# Mutating an antibody Fv against an oomycete MaoC-like protein

The starting design was an antibody Fv modelled against a MaoC-like domain-containing protein from Oomycota.

Target sequence: MSLPVGAIPALDVDAHVTHTFSLADTTRFAALNGDSNPIHTDVAFALAAGHPAPIVQGMLSASLFATIFGKTIPGAVYVAQAFRWRQPLLVDEAVTASIRVVRLRKRFVDCETICRKTATGEVVIEGQATVLLPKPTTTTD

Starting design: VH: QVQLQQSGPELVRPGASVKMSCKASGYDFRSYAMHWVKQRPGQALEWIGMIQPNNGRTTLNQKFRGKATLNVDKSSNTAYMQLSSLTSEDSAVYYCARFGSDSAYWGQGTTLTVSS VL: DIQMTQSPASLSASVGETVTITCRASENIYNQLTWYQQKQGKSPQLLVYNANNLAEGVPSRFSGSGSGTQFSLKINSLQPEDFGGYFCQHAFGDPVTFGGGTKLEVK

Predicted starting complex, target first:
């Protein structure tokens, strides 16, 4: 279940997105930000390192949390994020990122943030985020 | 040690509902999805769906939408599956399971018999 | 959906023989294939994970191989306790799917 676009967050409301990152995606991410670690982009290197395929950049997987916040609360500003990577995600392996609102503090929203492999539900990333809601739109007479 | 203890066998009439349980121990229940699998006698295993204990979100195989409902009770580390509108096609052994890339844990199975 | 095609559906063999069971995935699942043993009336038991890694306590006469779409389980020098059911599984794509199973019977 996903939050409607533009909804005001409330306690226990959650939202999610499912995505699959290809080798082309990990290569584009490497080109974009300079993360040239070959475990993410070089098949031969990943195989030599004991993986059956390149692994998705941990920060690329985590970026899905920002996708959720941007779609559900346009104008929200990321204030804080803490998480841990619990295991790697392979290219072409579907992942589901989710957030759940756990606390509201005026304009601050605290959320659980979790990425799970879509097929098994195994945790790839677990953590917490805080976002700042956009200022209310003021209507003048 | 990870253990999944399922509730006992069920004998029910067509049209009824049944709720079976799977009690987990030996791991952090909230950190792993619980899967449910059906096996009819002499037939292959069928994946029913899974539930994420931390938020209660479920994913169901389309074949089982409207048939199965998955729930958890985090305070007792127990997952539940309810099957509704039972027919003879629902007679099977039902397993709960925790799947991972390098591990798999299965309950002992709950036998459901739907008899006229 | 990723379909798993397992063969043979049944197999008769004698103690001491070597047998091979195969699974084919309809799409690339890399090494993400699991093998289970299932004795009649019992729950499945993990045998091999990630295509070729033996689960703890599994005898070395079992071996898994393959990657991509073609996978095999080999049992060398069959023992009486090896007769029963075997099946493969992937949990790489949504949904999880299982092979149709192989019944290994004593000749």
């Amino acid at each position: 279940m996903s939050l409607p676009v533009g909804a005001i967050p409330a306690l226990d409301v959650d939202a999610h997105v499912t995505h699959t990152f290809s080798l082309a995606d990990t290569t584009r991410f490497a080109a974009l930000n300079g993360d040239s670690n070959p475990i993410h982009t070089d098949v031969a290197f990943a195989l030599a390192a004991g993986h059956p395929a390149p692994i998705v950049q941990g920060m690329l997987s985590a970026s899905l949390f920002a996708t959720i916040f941007g779609k559900t609360i346009p104008g929200a500003v990321y204030v804080a994020q803490a998480f841990r990577w619990r295991q790697p995600l392979l290219v072409d392996e579907a992942v589901t990122a989710s957030i759940r609102v756990v606390r509201l503090r005026k304009r601050f929203v605290d959320c659980e943030t979790i990425c799970r492999k879509t097929a098994t539900g195994e945790v790839v990333i677990e953590g917490q985020a805080t976002v700042l809601l956009p200022k209310p739109t003021t209507t003048t007479d | 040690q990870v253990q999944l203890q399922q509730s006992g066998p069920e004998l029910v009439r067509p049209g009824a509902s049944v709720k079976m349980s799977c009690k987990a121990s030996g791991y952090d229940f909230r950190s792993y999805a619980m899967h449910w699998v059906k096996q009819r006698p002499g037939q292959a295993l069928e994946w029913i769906g899974m539930i994420q204990p931390n938020n209660g979100r479920t994913t169901l195989n389309q074949k089982f939408r409207g048939k199965a409902t998955l729930n958890v009770d985090k305070s007792s580390n127990t997952a539940y599956m309810q099957l509704s509108s039972l027919t003879s096609e629902d007679s099977a052994v039902y397993y709960c399971a925790r799947f991972g890339s390098d591990s798999a844990y299965w309950g002992q199975g709950t036998t459901l018999t739907v008899s006229s | 959906d990723i379909q798993m095609t397992q063969s043979p559906a049944s197999l008769s063999a004698s103690v001491g023989e070597t047998v091979t069971i195969t699974c084919r995935a309809s799409e690339n699942i890399y090494n993400q294939l699991t093998w289970y043993q299932q004795k009649q009336g019992k729950s499945p038991q993990l045998l091999v994970y990630n295509a070729n890694n033996l689960a703890e306590g599994v005898p070395s006469r079992f071996s898994g191989s393959g990657s991509g779409t073609q996978f095999s389980l080999k049992i060398n020098s069959l023992q009486p306790e090896d007769f029963g059911g075997y099946f493969c599984q992937h949990a790489f794509g949504d949904p999880v799917t299982f092979g149709g199973g192989t019944k290994l019977e004593v000749k």

Heavy- and light-chain residues carry the prefixes H: and L:, target residues carry none, and numbering is sequential along each chain. All structures and binding changes here were computed, with nothing measured at the bench.

The heavy chain sat over the target's strand and loop from R116 to V123. H:A33 lay against G121, H:H35 hydrogen-bonded to the T120 backbone, and H:Q52 and H:N54 both bonded to R116. Off to the side, H:R57 formed a salt bridge with D14.

The light chain covered the neighbouring loops. L:Y30 and L:N31 met P52, with the tyrosine also hydrogen-bonding to D92. L:Q32 and L:F92 rested on L90, and L:D94 on T118.

## 1. H:S31Y

H:S31Y, in CDR-H1, was predicted to strengthen binding. The serine had only grazed R116 and V123. The tyrosine lay against R86, V123 and E126, hydrogen-bonded to both charged residues, and made a backbone-to-backbone hydrogen bond with V123.

A broad ring with a hydroxyl tip plausibly suits this mixed surface, covering nonpolar atoms while bonding to either charge. H:N54 also picked up contacts with E112 and I114. This variant became the best design so far.

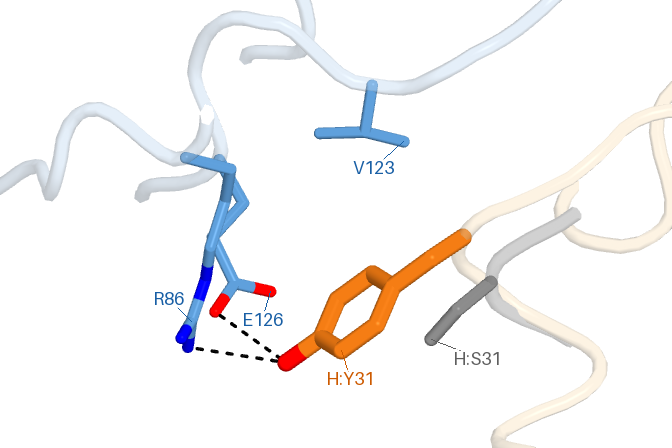
H:S31Y beside R86, V123 and E126, with the old side chain gray, the new one orange and target residues blue. Dashes in these pictures mark polar contacts in a single prediction; a bond that most other predictions lack is treated as absent in the text.

## 2. H:Y32G/H:N54A

The pair H:Y32G/H:N54A was predicted to destabilize the complex severely, leaving no reliable binding arrangement. H:Y32 had rested against E122, while H:N54, in CDR-H2, had bonded to E112 and R116 and touched I114. Glycine removes the ring and loosens the backbone, and alanine cannot replace the amide's hydrogen bonds. Either loss could be responsible, and neither mutation was kept.

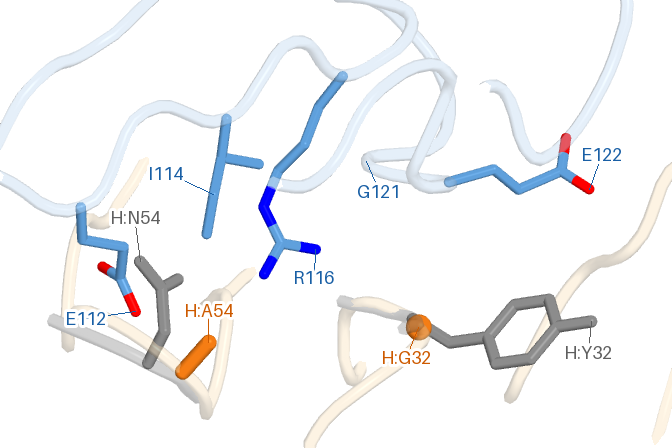
H:Y32G/H:N54A laid onto the earlier design's pose, near E112, I114, R116 and E122.

## 3. H:Y31T

With H:Y31T, predicted binding was far weaker, and the Fv could not be placed with confidence. Threonine keeps a hydroxyl but is probably too short to span R86, V123 and E126 as the ring did. That does not explain why the original serine, also small, had supported a defined complex. The tyrosine stayed.

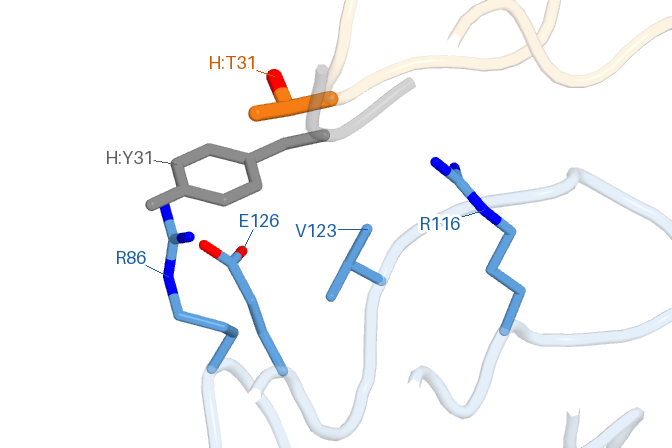
H:Y31T with R86, R116, V123 and E126.

## 4. H:A33L/L:D94N

Combining H:A33L with L:D94N was predicted to impair binding greatly, and no dependable pose emerged. The alanine had sat directly on G121, where a leucine might crowd the target backbone. In CDR-L3, asparagine removed the charge of an aspartate lying against T118 while keeping its size. Crowding is a reasonable guess, but the two effects cannot be separated. Both mutations were dropped.

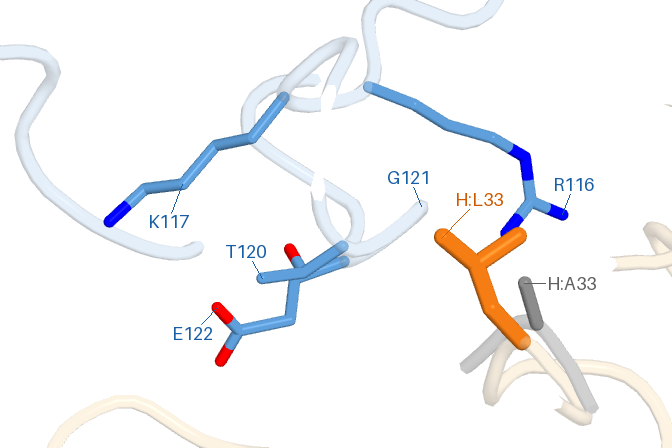
H:A33L laid onto the earlier design's pose, near T120, G121 and E122.

## 5. H:Y31R/H:A33L

Predicted binding was much weaker for H:Y31R/H:A33L, again without a trustworthy model of the complex. Arginine might pair with E126, but it would also bring positive charge toward R86 and give up the tyrosine's ring. With leucine replacing the alanine over G121 at the same time, the arginine's own effect is unknown. The H:S31Y variant remained the best design so far.

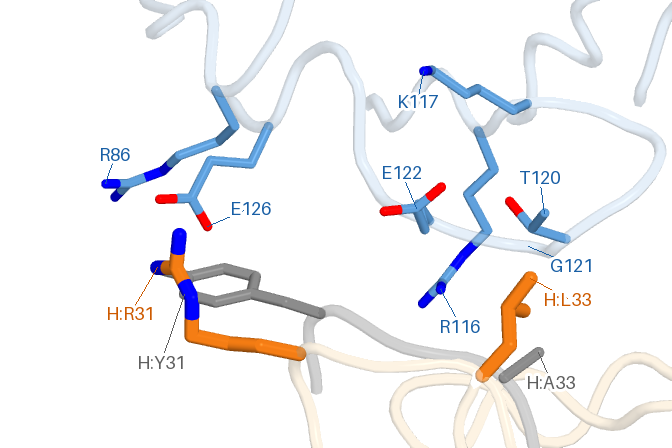
H:Y31R/H:A33L laid onto the earlier design's pose, near R86, G121 and E126.

## 6. H:G100S/L:D94S

Together, H:G100S/L:D94S were predicted to stabilize the complex. In CDR-H3, the glycine had skimmed T120 and E122, and its replacement only skimmed E122. L:S94 brushed T118 and A119, where the aspartate had sat more firmly on T118.

The new packing appeared elsewhere, as H:M50 settled against A119, T120 and G121. The pair may have let this target loop seat more closely, although neither serine can be credited alone. Both were carried forward.

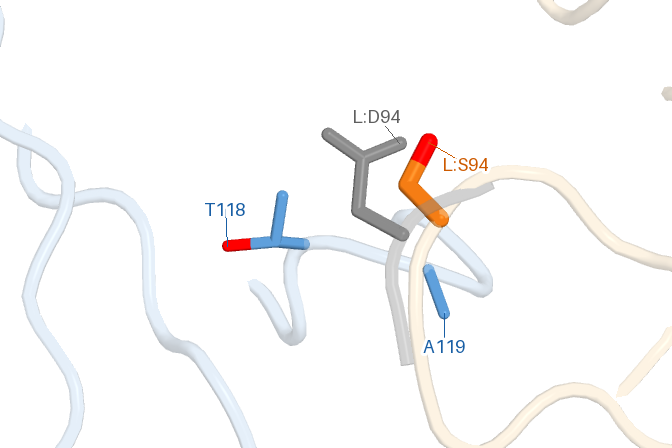
L:D94S beside T118 and A119.

## 7. L:Q32A/L:S94T

L:Q32A/L:S94T was predicted to improve binding. The alanine, in CDR-L1, gave up the glutamine's contact with L90 and lay lightly against P52. The threonine stayed at the edge of T118 and A119, much like the serine.

Nearby, L:Y30 gained V43 and P54, and L:N31 gained L47, although H:N54 lost its contacts with E112 and I114. Trimming the glutamine may have let CDR-L1 approach the nonpolar helix and proline-containing loop, but the threonine could also have contributed. This became the best design so far.

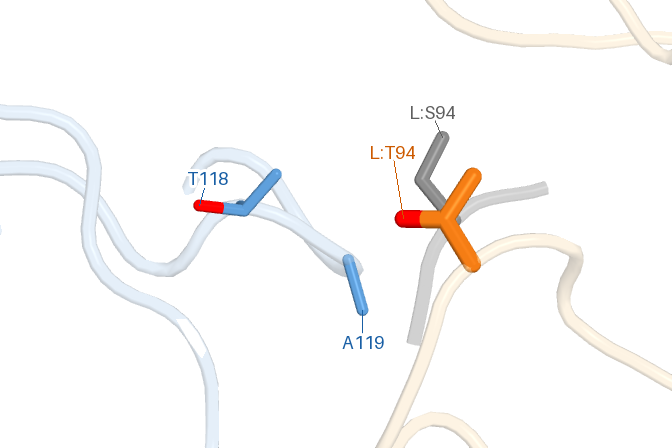
L:S94T beside T118 and A119.

## 8. H:R57Y/L:Y30N

A large drop in predicted binding followed H:R57Y/L:Y30N, and the Fv's position became uncertain. H:R57 had by now been hydrogen-bonding to S98. L:Y30 had covered V43, A53, P54 and D92 while also bonding to D92. Asparagine can form hydrogen bonds but offers little surface for that largely nonpolar patch. Losing the arginine may have mattered too, and the pair was discarded.

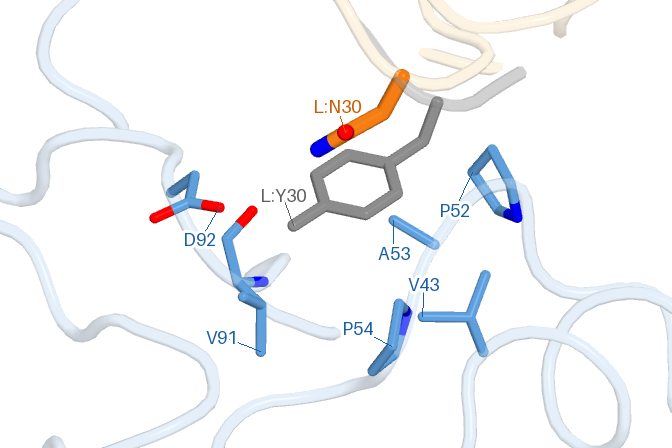
L:Y30N laid onto the earlier design's pose, near V43, A53, P54 and D92.

## 9. H:F99W/L:Y30R

H:F99W/L:Y30R was predicted to weaken binding sharply, with no convincing docked structure. Arginine could in principle pair with D92, but it seems a poor substitute for a ring over V43, A53 and P54. H:F99 had made only glancing contact with T120 and E122, and the larger tryptophan may have disturbed CDR-H3. The cause remains unresolved, and both original residues stayed.

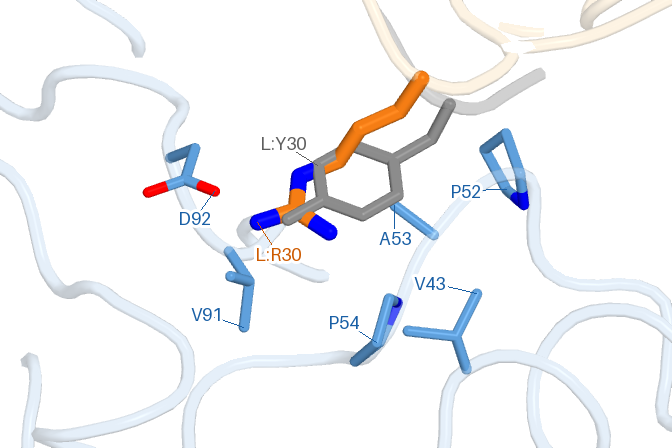
L:Y30R laid onto the earlier design's pose, near V43, A53, P54 and D92.

## 10. L:N31H/L:A32G

For L:N31H/L:A32G, predicted binding was considerably weaker. Yet the histidine kept the asparagine's contacts with L47 and P52, including the backbone hydrogen bond, and the glycine still brushed P52. CDR-L3 even gained contacts with A94, T118 and A119. These contacts do not explain the result, though glycine may have made CDR-L1 more flexible. Neither mutation was retained.

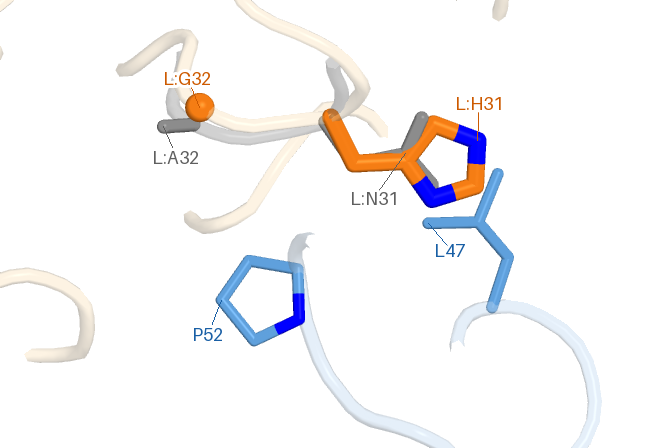
L:N31H/L:A32G beside L47 and P52.

## 11. L:F92L

On its own, L:F92L was predicted to destabilize the complex substantially. The phenylalanine had stretched across L90, D92 and E93, whereas leucine kept only E93 of these. A new backbone hydrogen bond to A94 and closer packing of L:T94 and L:V96 on the T118–A119 segment did not compensate. The site appears to need the reach and flat face of a ring, so phenylalanine stayed.

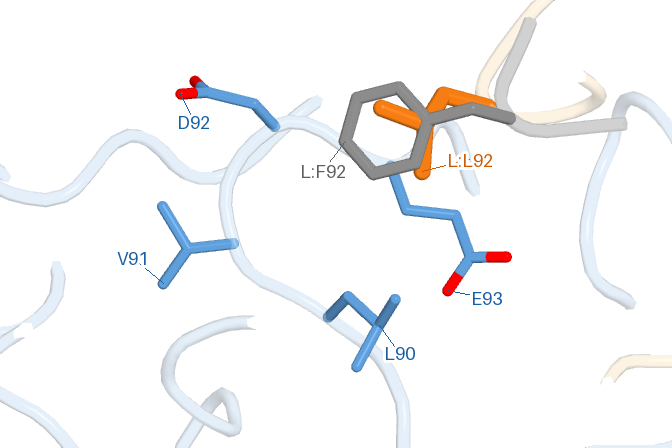
L:F92L with L90, D92 and E93.

## 12. H:A33L/H:P53M

The variant H:A33L/H:P53M was predicted to impair binding markedly. Leucine contacted T120 as well as G121, while methionine made no lasting target contact in place of the proline's light touch on R116.

The surrounding interface shifted. H:Y31 lost its packing against R86 and V123 and its backbone bond to V123, while H:H35 gained a bond to the A119 backbone and H:M50 reached T118. Extra bulk may have displaced the target loop, or removing proline may have reshaped CDR-H2. Both mutations were dropped.

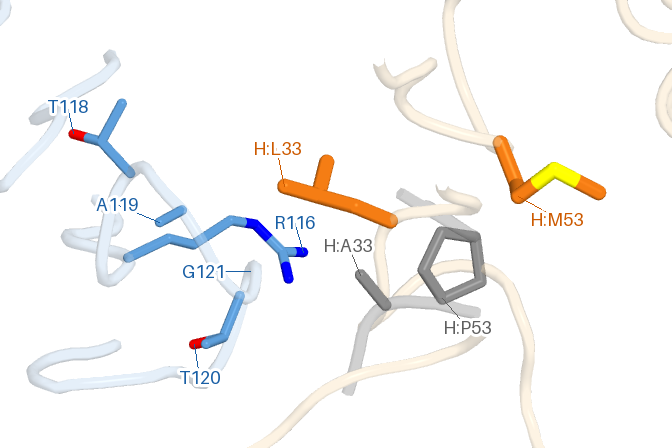
H:A33L/H:P53M beside R116 and T118 through G121.

## 13. H:Y31E

H:Y31E left predicted binding far weaker. Glutamate formed a salt bridge with R86 and a backbone hydrogen bond to R116, but it placed negative charge near E126 and gave up the tyrosine's hold on V123. H:M50 also lost G121, and L:F92 lost L90, although L:T94 moved closer to T118 and A119. Pairing with one charge apparently could not offset approaching the other and losing the ring. Tyrosine was kept.

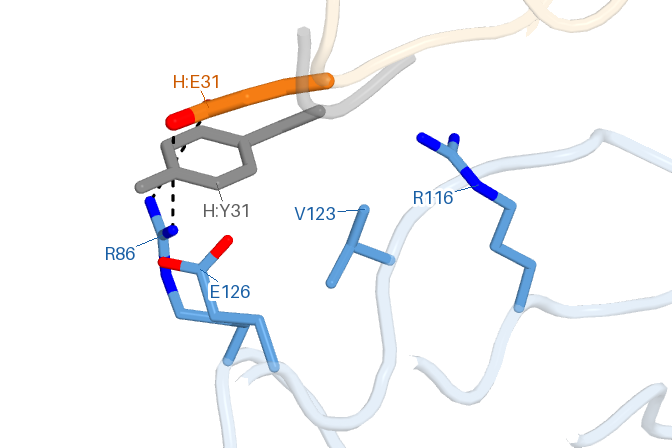
H:Y31E with R86, R116, V123 and E126.

## 14. H:F99L

The single mutation H:F99L was predicted to weaken binding greatly. Both side chains made only marginal contact with T120 and E122, so the target contacts offer no explanation. The phenylalanine may support CDR-H3 or the junction between the chains, and it stayed in place.

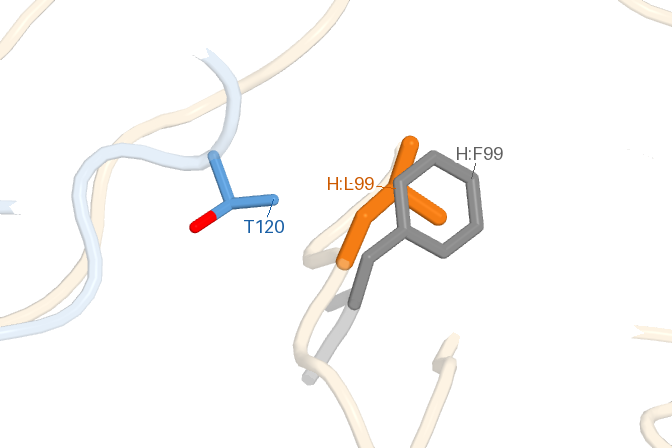
H:F99L beside T120.

## The resulting design

The best design overall was variant 7, carrying H:S31Y/H:G100S/L:Q32A/L:D94T relative to the start. Its interface was modelled with confidence, and its predicted binding was far stronger than the starting design's.

Final design: VH: QVQLQQSGPELVRPGASVKMSCKASGYDFRYYAMHWVKQRPGQALEWIGMIQPNNGRTTLNQKFRGKATLNVDKSSNTAYMQLSSLTSEDSAVYYCARFSSDSAYWGQGTTLTVSS VL: DIQMTQSPASLSASVGETVTITCRASENIYNALTWYQQKQGKSPQLLVYNANNLAEGVPSRFSGSGSGTQFSLKINSLQPEDFGGYFCQHAFGTPVTFGGGTKLEVK

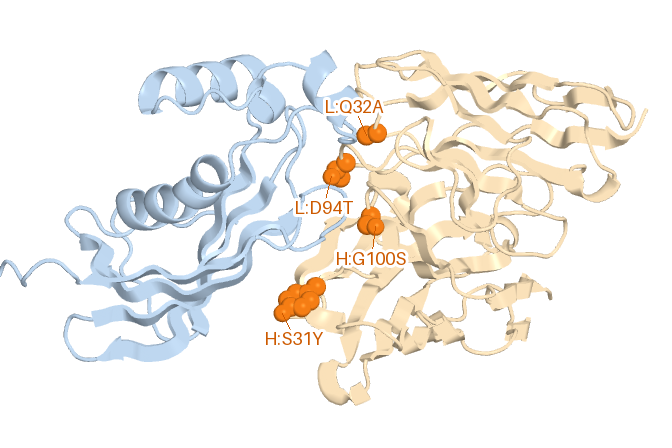
The final complex, with the target pale blue, the binder pale orange and side chains that differ from the start as orange spheres.

## What this target wants

The predictions favor aromatic side chains spread across the target's shallow features. Single mutations support tyrosine at H:31, spanning R86, V123 and E126, and phenylalanine at L:92, covering L90, D92 and E93. They also favor H:F99 over leucine, for unclear reasons. L:Y30 appears to suit the V43, A53 and P54 patch while bonding to D92, although it was changed only in pairs.

Around these rings, the favored model holds R116 with the amides of H:Q52 and H:N54, cradles A119 through G121 with H:A33, H:H35 and H:M50, and sets L:N31 against L47 and P52. Small, uncharged residues at H:100, L:32 and L:94 accompanied the predicted gains, though none was isolated.

The predictions argue against short or charged replacements for the contacting rings, even when a salt bridge results. More tentatively, they discourage glycine at H:32 or L:32 and extra bulk at H:33 over G121.